Nanobody substitutions against an Acinetobacter tetratricopeptide repeat protein

The target was a tetratricopeptide repeat family protein from the Acinetobacter calcoaceticus/baumannii complex.

Target sequence: MTSGEDEKIKQTLAPLIPEIKKVTAKKQREMALMNIYMLSGMYKEAYELNEQQIKEKPLPQRIMFRCTLLEKLNEAKVKIQQCHEASAQLIQTELSKSSSKNDPQYRDAQFVYLTEMYKAGHTDYKAKIQKFIDETKDVASKDKYKSLYDADIESFYGTDSPNYVPESLK

Starting nanobody (VHH), numbered sequentially: QVQLVESGGGLVQAEGSLRLSCLVSGDIFFFALLGWYRQAPGKQREFVARIKGESKIKYADSVRGRFTISKDNSKKTLYLQMGSLQPEDTAVYYCRLLFFRDYWGQGTQVTVSS

A model of the two together, with the target as the first chain:
């Protein structure tokens, strides 16, 4: 909301970065840096740190965070869609390796795969997401997926959305 | 790895106010879907409010106009400001964080006396 307040936060927190980089405890150092980058609007630095973290361990949440950071950096819509496509492919690869298809987290990853495909420009995936939700029998899980759909998917490509893609570019 | 800790519950008289807090550990706070749910004795857990980003907010009809959800990114804290409390608002209130995985807090008791 207020860019002046973001700038004051940066002026307060950014001077701490050199001392934080000297912290030898890697996990604590990276958490503190990411917090400062995000609070200060230093999204390029956040992106670079997240890329290092993906290289070390490509967790789905780190990959999805990459695409959000590209949006914060105002990257081209095509580049953001390519990010979501790469995210979906990586999630699908990890799902195909899983021997734990009964793991509750497996269905969560399937849902994320579908939503990443939709955000990548595969608009037929909206119906696949809705079917996945409809077929979910566990009440708590169904509520979770519906909440994410209503908040993030329903209007993702609406004409008033920053993600709108004209028909000529599909 | 992600932990949610609720606080701010307690005993309050009808028409009173309370502010619930949920402290989140972890870097996914900034982009997750965050929410409040409640469970009254003998009832199923029900949705109260949710927020994604800075402005995508939804309320249950039963609390619209009385409750306000908000967050403070610098403190990684989700809030629920509860006003005009009634005895039927008595419940354990749970914080929820959803991104890739679904995380729940342990709950905080709110009791509204008549």
């Amino acid at each position: 909301m207020t860019s002046g307040e973001d700038e004051k936060i940066k002026q307060t927190l950014a001077p701490l970065i050199p001392e934080i980089k000297k912290v030898t405890a890697k996990k604590q150092r990276e958490m503190a840096l990411m917090n400062i980058y995000m609070l200060s609007g230093m999204y390029k630095e956040a992106y670079e740190l997240n890329e290092q973290q993906i290289k070390e361990k490509p967790l789905p949440q780190r990959i999805m965070f990459r695409c959000t950071l590209l949006e914060k950096l105002n990257e081209a819509k095509v580049k953001i869609q390519q990010c979501h496509e790469a995210s979906a492919q990586l999630i699908q690869t990890e799902l195909s390796k899983s021997s734990s298809k009964n793991d509750p987290q497996y269905r969560d990853a399937q849902f994320v795969y579908l939503t990443e495909m939709y955000k990548a420009g595969h608009t037929d995936y909206k119906a696949k997401i809705q079917k996945f939700i409809d077929e979910t029998k566990d009440v708590a899980s169904k509520d979770k997926y519906k909440s994410l759909y209503d908040a993030d998917i329903e209007s993702f490509y609406g004409t008033d959305s920053p993600n709108y893609v004209p028909e000529s570019l599909k | 790895q992600v932990q949610l800790v609720e606080s701010g519950g307690g005993l309050v008289q009808a028409e009173g106010s309370l502010r619930l807090s949920c402290l989140v550990s972890g870097d996914i706070f900034f982009f997750a879907l965050l929410g409040w749910y409640r469970q009254a004795p003998g009832k199923q857990r029900e949705f109260v409010a949710r927020i994604k980003g800075e402005s995508k907010i939804k309320y249950a009809d039963s609390v619209r106009g009385r409750f306000t959800i908000s967050k403070d990114n610098s403190k990684k804290t989700l809030y629920l400001q509860m006003g005009s409390l009634q005895p039927e608002d008595t419940a354990v209130y749970y914080c929820r964080l959803l991104f890739f995985r679904d995380y729940w807090g342990q709950g905080t008791q709110v009791t509204v006396s008549s």

All structures and changes in binding were computed predictions, and none was measured in the lab.

The first mutant, F30→D + F31→Y, changed the binder's CDR1, where F30 lay against target M38 and L39, and F31 against target M38, F65, T68 and K72. The binder's predicted hold loosened, and the starting sequence remained the working design. The mutant could not be placed reliably, but added polarity may have suited this largely hydrophobic patch poorly.

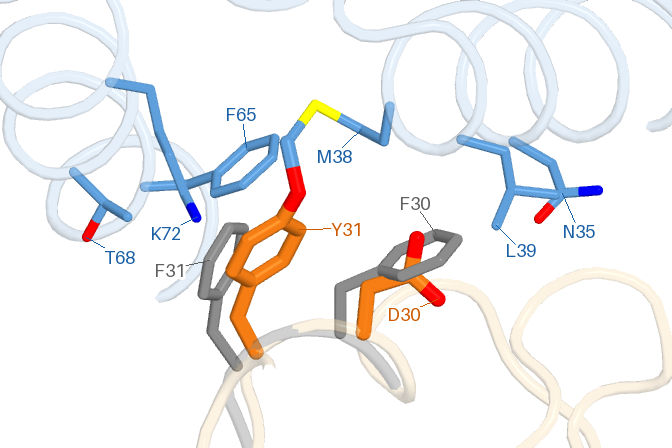
F30→D + F31→Y near target M38, L39, F65 and K72, with old side chains gray, new ones orange and target residues blue. Dashes in these pictures mark polar contacts in a single prediction; the text goes by what most predictions agree on, which may be fewer bonds.

F31→L + R50→N replaced the same F31 ring along with a CDR2 arginine that grazed target S147, D150 and A151. Against the working design, predicted binding was far weaker, and the pair was dropped. No dependable pose emerged. Leucine is still hydrophobic, so any cost at position 31 probably involved size or shape.

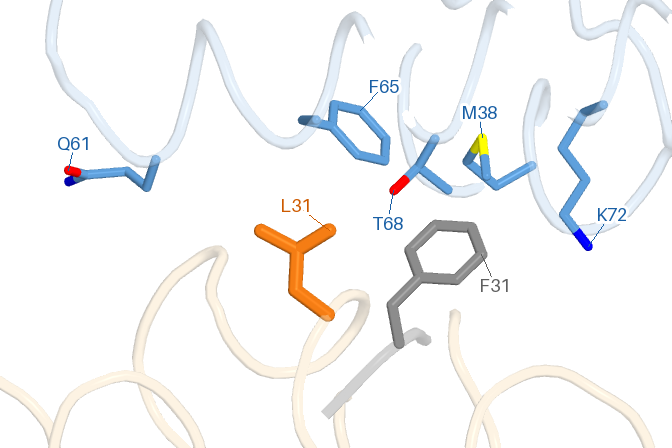
F31→L with target M38, F65, T68 and K72.

L98→E + F99→Q altered CDR3, where L98 rested on target K144 and L148, and F99 on target Q61 and M64. The mutant was classed as strongly affinity-lowering in the prediction and was set aside. Its placement was uncertain. Both substitutions put polar groups where nonpolar ones had packed, which probably made burial more costly.

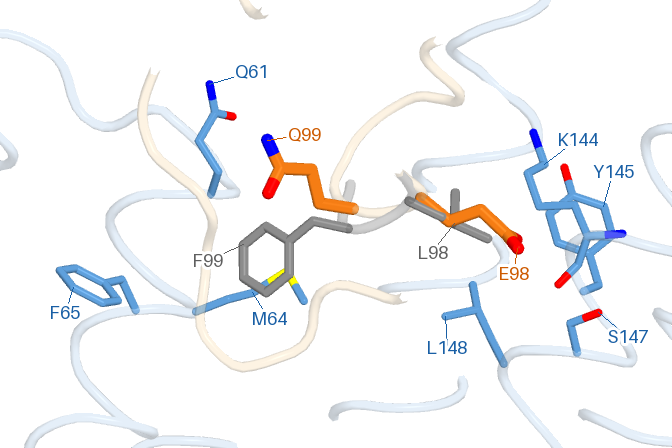
L98→E + F99→Q, overlaid on the earlier pose, with target Q61, M64, K144 and L148.

F30→L + F100→L exchanged two binder rings for leucine: F30, on target M38 and L39, and F100 of CDR3, on target P60, A109 and V112. The computed effect on binding was highly unfavorable, and neither was kept. There was no trustworthy pose to inspect, though leucine may have lacked the broad packing face needed at one or both sites.

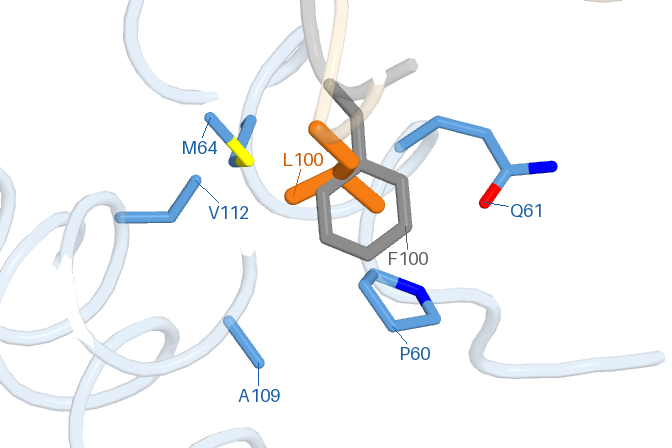
F100→L with target P60, A109 and V112.

F30→D alone removed the ring that lay on target M38 and L39. Predicted binding remained comparable, and the working design stayed as it was. D30 only brushed target M38 and Y43, while binder K76 gained packing on target L39 and binder F100 on target Q61. The ring at position 30 thus seemed dispensable, pointing to F31→Y as the liability in the first mutant.

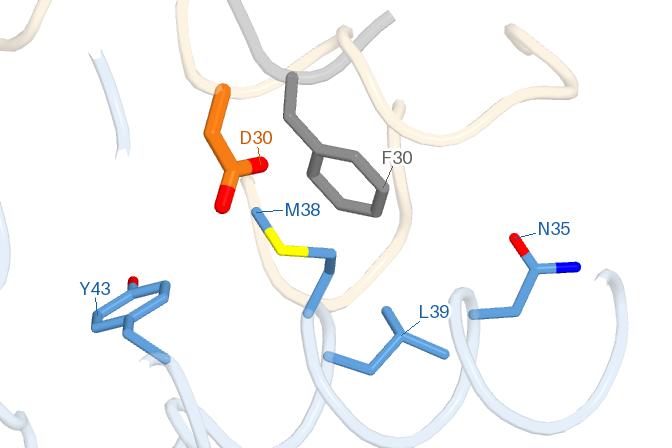
F30→D with target N35, M38, L39 and Y43.

F30→D + F99→D added a second aspartate, in place of the ring that contacted target Q61 and M64. The modelled hold on the target loosened, and the mutant was discarded. It had no well-defined pose, but since F30→D alone was neutral, the likely cause was a charge replacing hydrophobic packing at position 99.

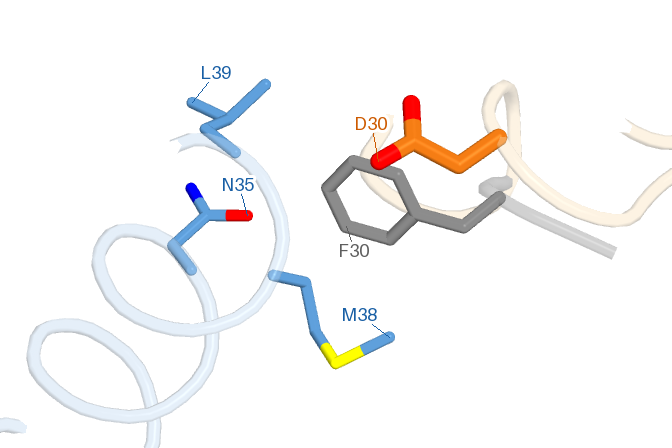
F30→D with target N35, M38 and L39.

R50→N by itself shortened the side chain that skimmed target S147, D150 and A151. Predicted binding was equivalent to that of the working design, which retained R50. N50 made no consistent contact. The arginine apparently contributed little, which implicated F31→L in the large loss when the two were combined.

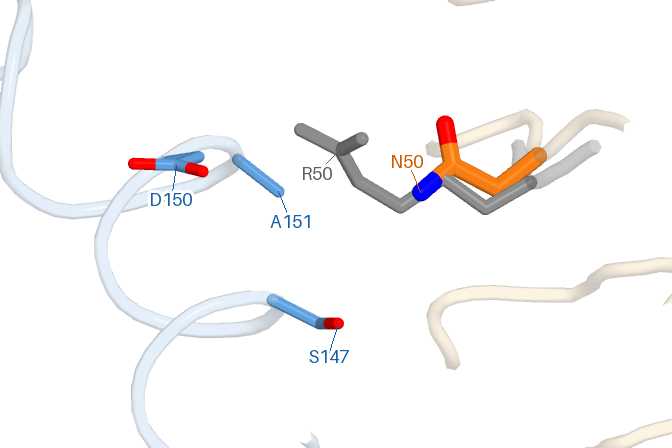
R50→N with target S147, D150 and A151.

F100→Q put an amide in place of the ring seated on target P60, A109 and V112. The substitution was predicted to be affinity-lowering and was not adopted. Its new contacts could not be established. Those three target side chains are nonpolar and offer an amide no hydrogen bonds, so they probably favored phenylalanine.

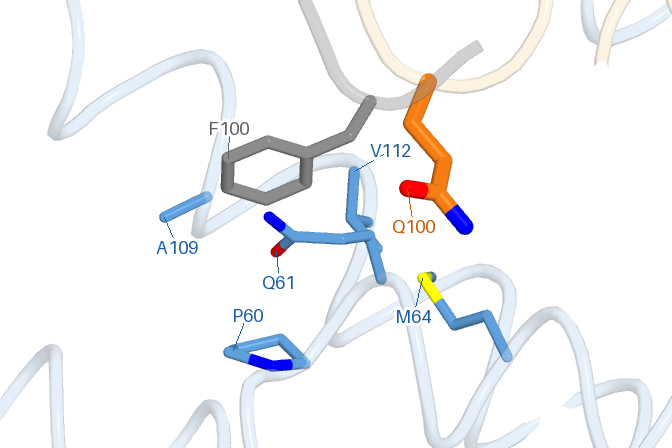
F100→Q with target P60, M64, A109 and V112.

K52→H changed a CDR2 lysine that packed against target D152 and formed a salt bridge with it. The expected effect on binding was unfavorable, so K52 stayed. The mutant's pose was unresolved. Histidine is shorter and mostly uncharged at neutral pH, and it probably could not maintain the ion pair.

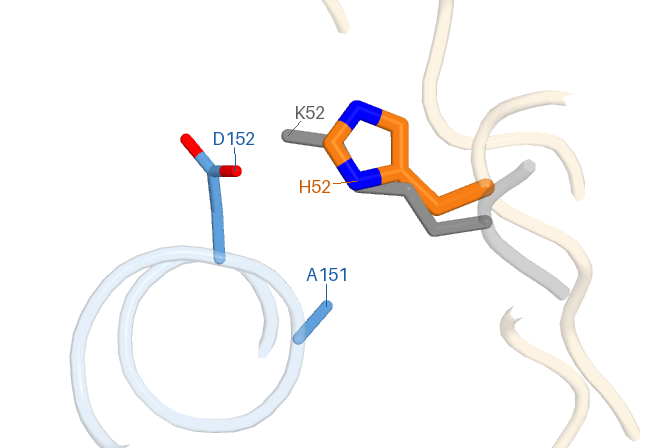
K52→H with target A151 and D152.

R101→Q replaced a CDR3 arginine that lay against target Q105 and hydrogen-bonded to it. Predicted binding improved, and this mutant became the working design. Q101 touched target Q105 only lightly, so the contacts did not explain the gain. An uncharged side chain may simply have suited this position better.

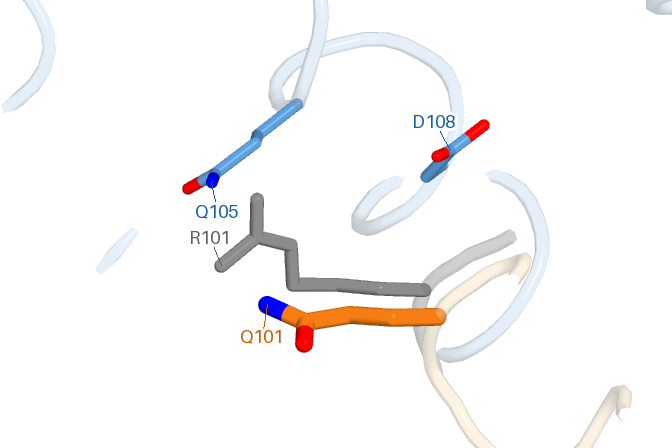
R101→Q with target Q105 and D108.

R96→N + L98→V changed the CDR3 arginine that formed a salt bridge with target D143, and the leucine on target K144 and L148. The binder's computed hold was essentially unchanged, and the pair was not carried forward. N96 had no lasting contact, and V98 retained only target L148. The binder shifted, bringing its K56 onto target A151, its F100 onto target I91, and its D102 near the similarly charged target D108. The new packing may have offset the lost salt bridge.

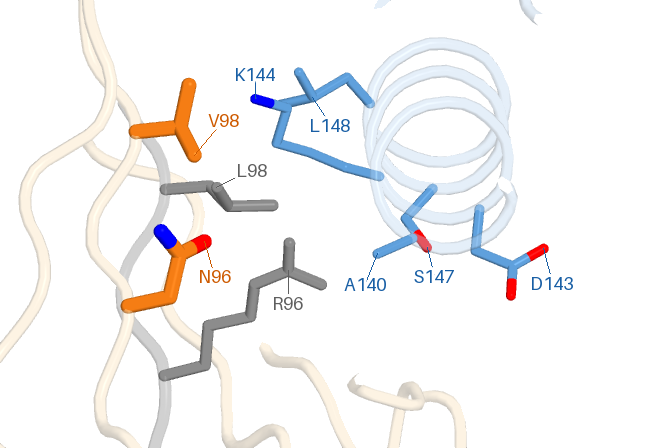
R96→N + L98→V with target D143, K144, S147 and L148.

F99→V shrank the side chain that now covered target Q61, M64 and F65. Compared with the working design, modelled binding was weaker, and F99 was retained. V99 scarcely reached target M64 and V112, the pose moved, and binder F31 lost its packing on target M38 and K72. Since both valine and aspartate fared poorly, the site seemed to need bulk as well as hydrophobicity.

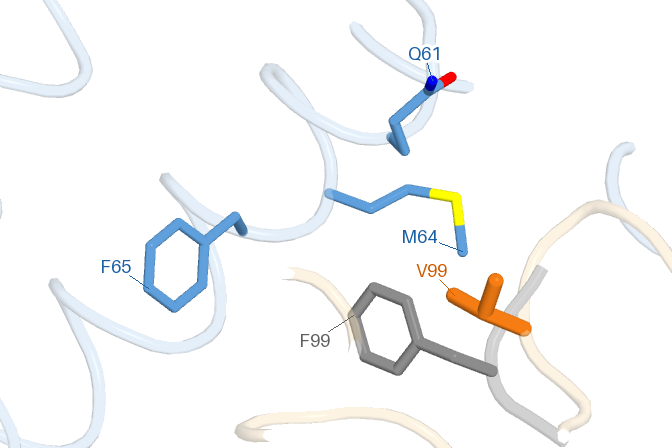
F99→V with target Q61, M64 and F65.

F30→D + F31→I returned to CDR1, where F30 contacted target M38 and L39, and F31 contacted target M38, F65, T68, L69 and K72. The prediction marked the pair as affinity-enhancing, and both joined Q101 in the working design. I31 nestled against target F65 and T68, while D30 grazed target M38, Y43 and K72. Binder D27 gained a backbone hydrogen bond to target N35, and framework K76 settled on target L39. F30→D had been neutral, though before R101→Q, so the credit could not go firmly to I31. Its β-branched shape may have seated the loop in a way that leucine and tyrosine had not.

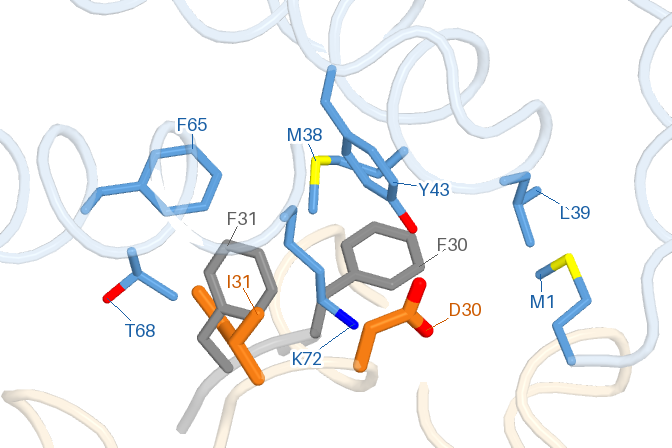
F30→D + F31→I with target M38, L39, Y43, F65, T68 and K72.

L98→Y + F100→I enlarged the residue on target K144 and L148 and replaced a ring that by now spanned target P60, Q61, M64, Q105, D108 and V112. Binder F100 also made a backbone hydrogen bond to target K144. The predicted effect was strongly unfavorable, and the mutant was rejected. No reliable arrangement was found, leaving crowding at position 98 and lost ring packing at position 100 both plausible.

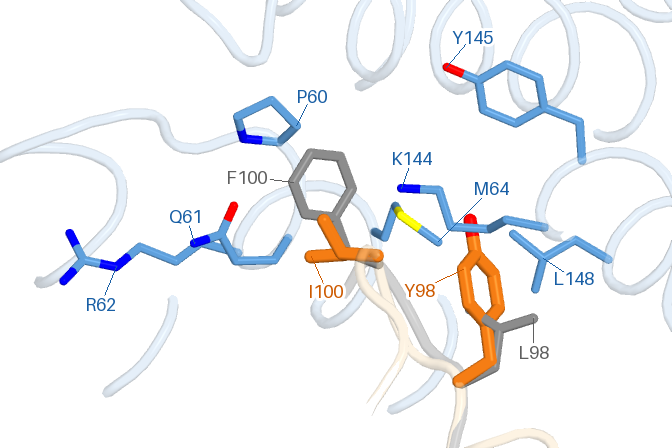
L98→Y + F100→I, overlaid on the earlier pose, with target P60, M64, K144 and L148.

K52→F put a ring in place of the lysine paired with target D152. Computed binding deteriorated sharply, and the lysine was kept. The binder could not be positioned with confidence. As with histidine, the likely problem was the loss of a positive partner for the target's carboxylate.

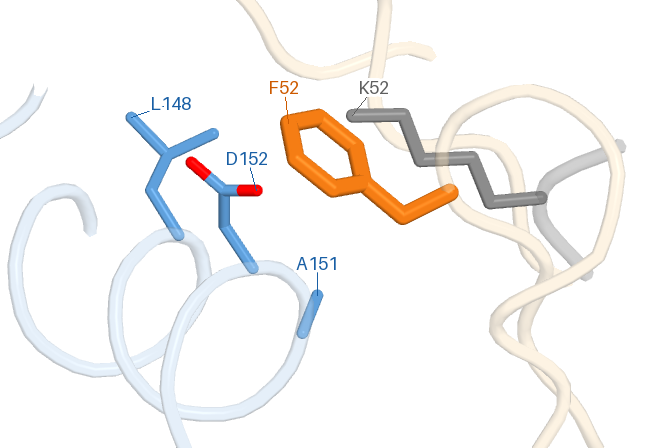
K52→F with target L148, A151 and D152.

K56→R + Q101→F changed two lightly engaged binder residues, K56 of CDR2 beside target A151 and Q101 beside target Q105. The predicted hold tightened, and both entered the working design. R56 only skimmed target A151 and D152, whereas F101 packed against target Q61 and Q105, and binder K58 gained a hydrogen bond to target S155. The new ring plausibly extended the aromatic surface of CDR3, but neither substitution was tested alone.

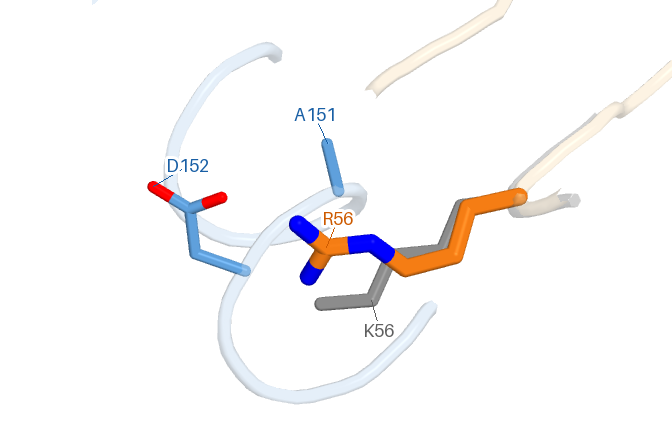
K56→R with target A151 and D152.

That mutant was the best design overall. It differed from the start by F30→D + F31→I + K56→R + R101→F, had a confidently modelled interface, and was predicted to bind far better.

Final sequence: QVQLVESGGGLVQAEGSLRLSCLVSGDIFDIALLGWYRQAPGKQREFVARIKGESRIKYADSVRGRFTISKDNSKKTLYLQMGSLQPEDTAVYYCRLLFFFDYWGQGTQVTVSS

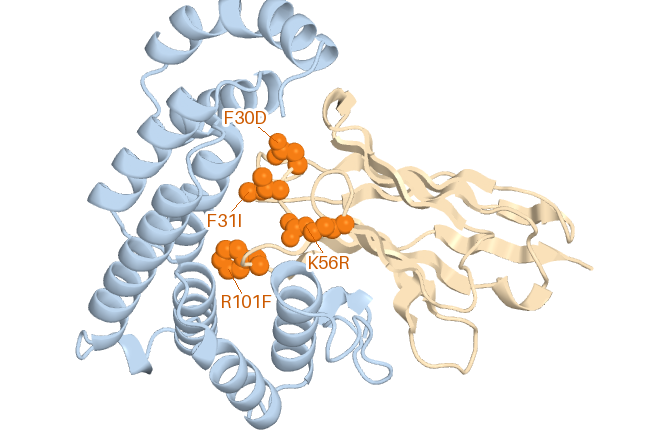
The whole final complex, with the target pale blue, the binder pale orange and side chains that differ from the start as orange spheres.

The predictions favored a binder with an aromatic CDR3 against the target surface formed by P60, Q61, M64, F65, Q105 and V112. Binder F99 and F100 appeared central, since every mutant that replaced either lost ground, even with another hydrophobic residue. Position 101 did well uncharged, and best as phenylalanine alongside R56. Position 98 suited a modest aliphatic side chain against target L148, while glutamate and tyrosine appeared only in pairs that fared much worse.

Elsewhere, the predictions favored lysine at binder position 52, opposite target D152, and isoleucine at position 31, together with D30, against target F65 and T68. Binder F30 and R50 were replaceable, as was R96 when accompanied by L98→V. The changes to avoid were smaller or polar residues at positions 99 and 100, loss of the positive charge at position 52, and probably leucine or tyrosine at position 31.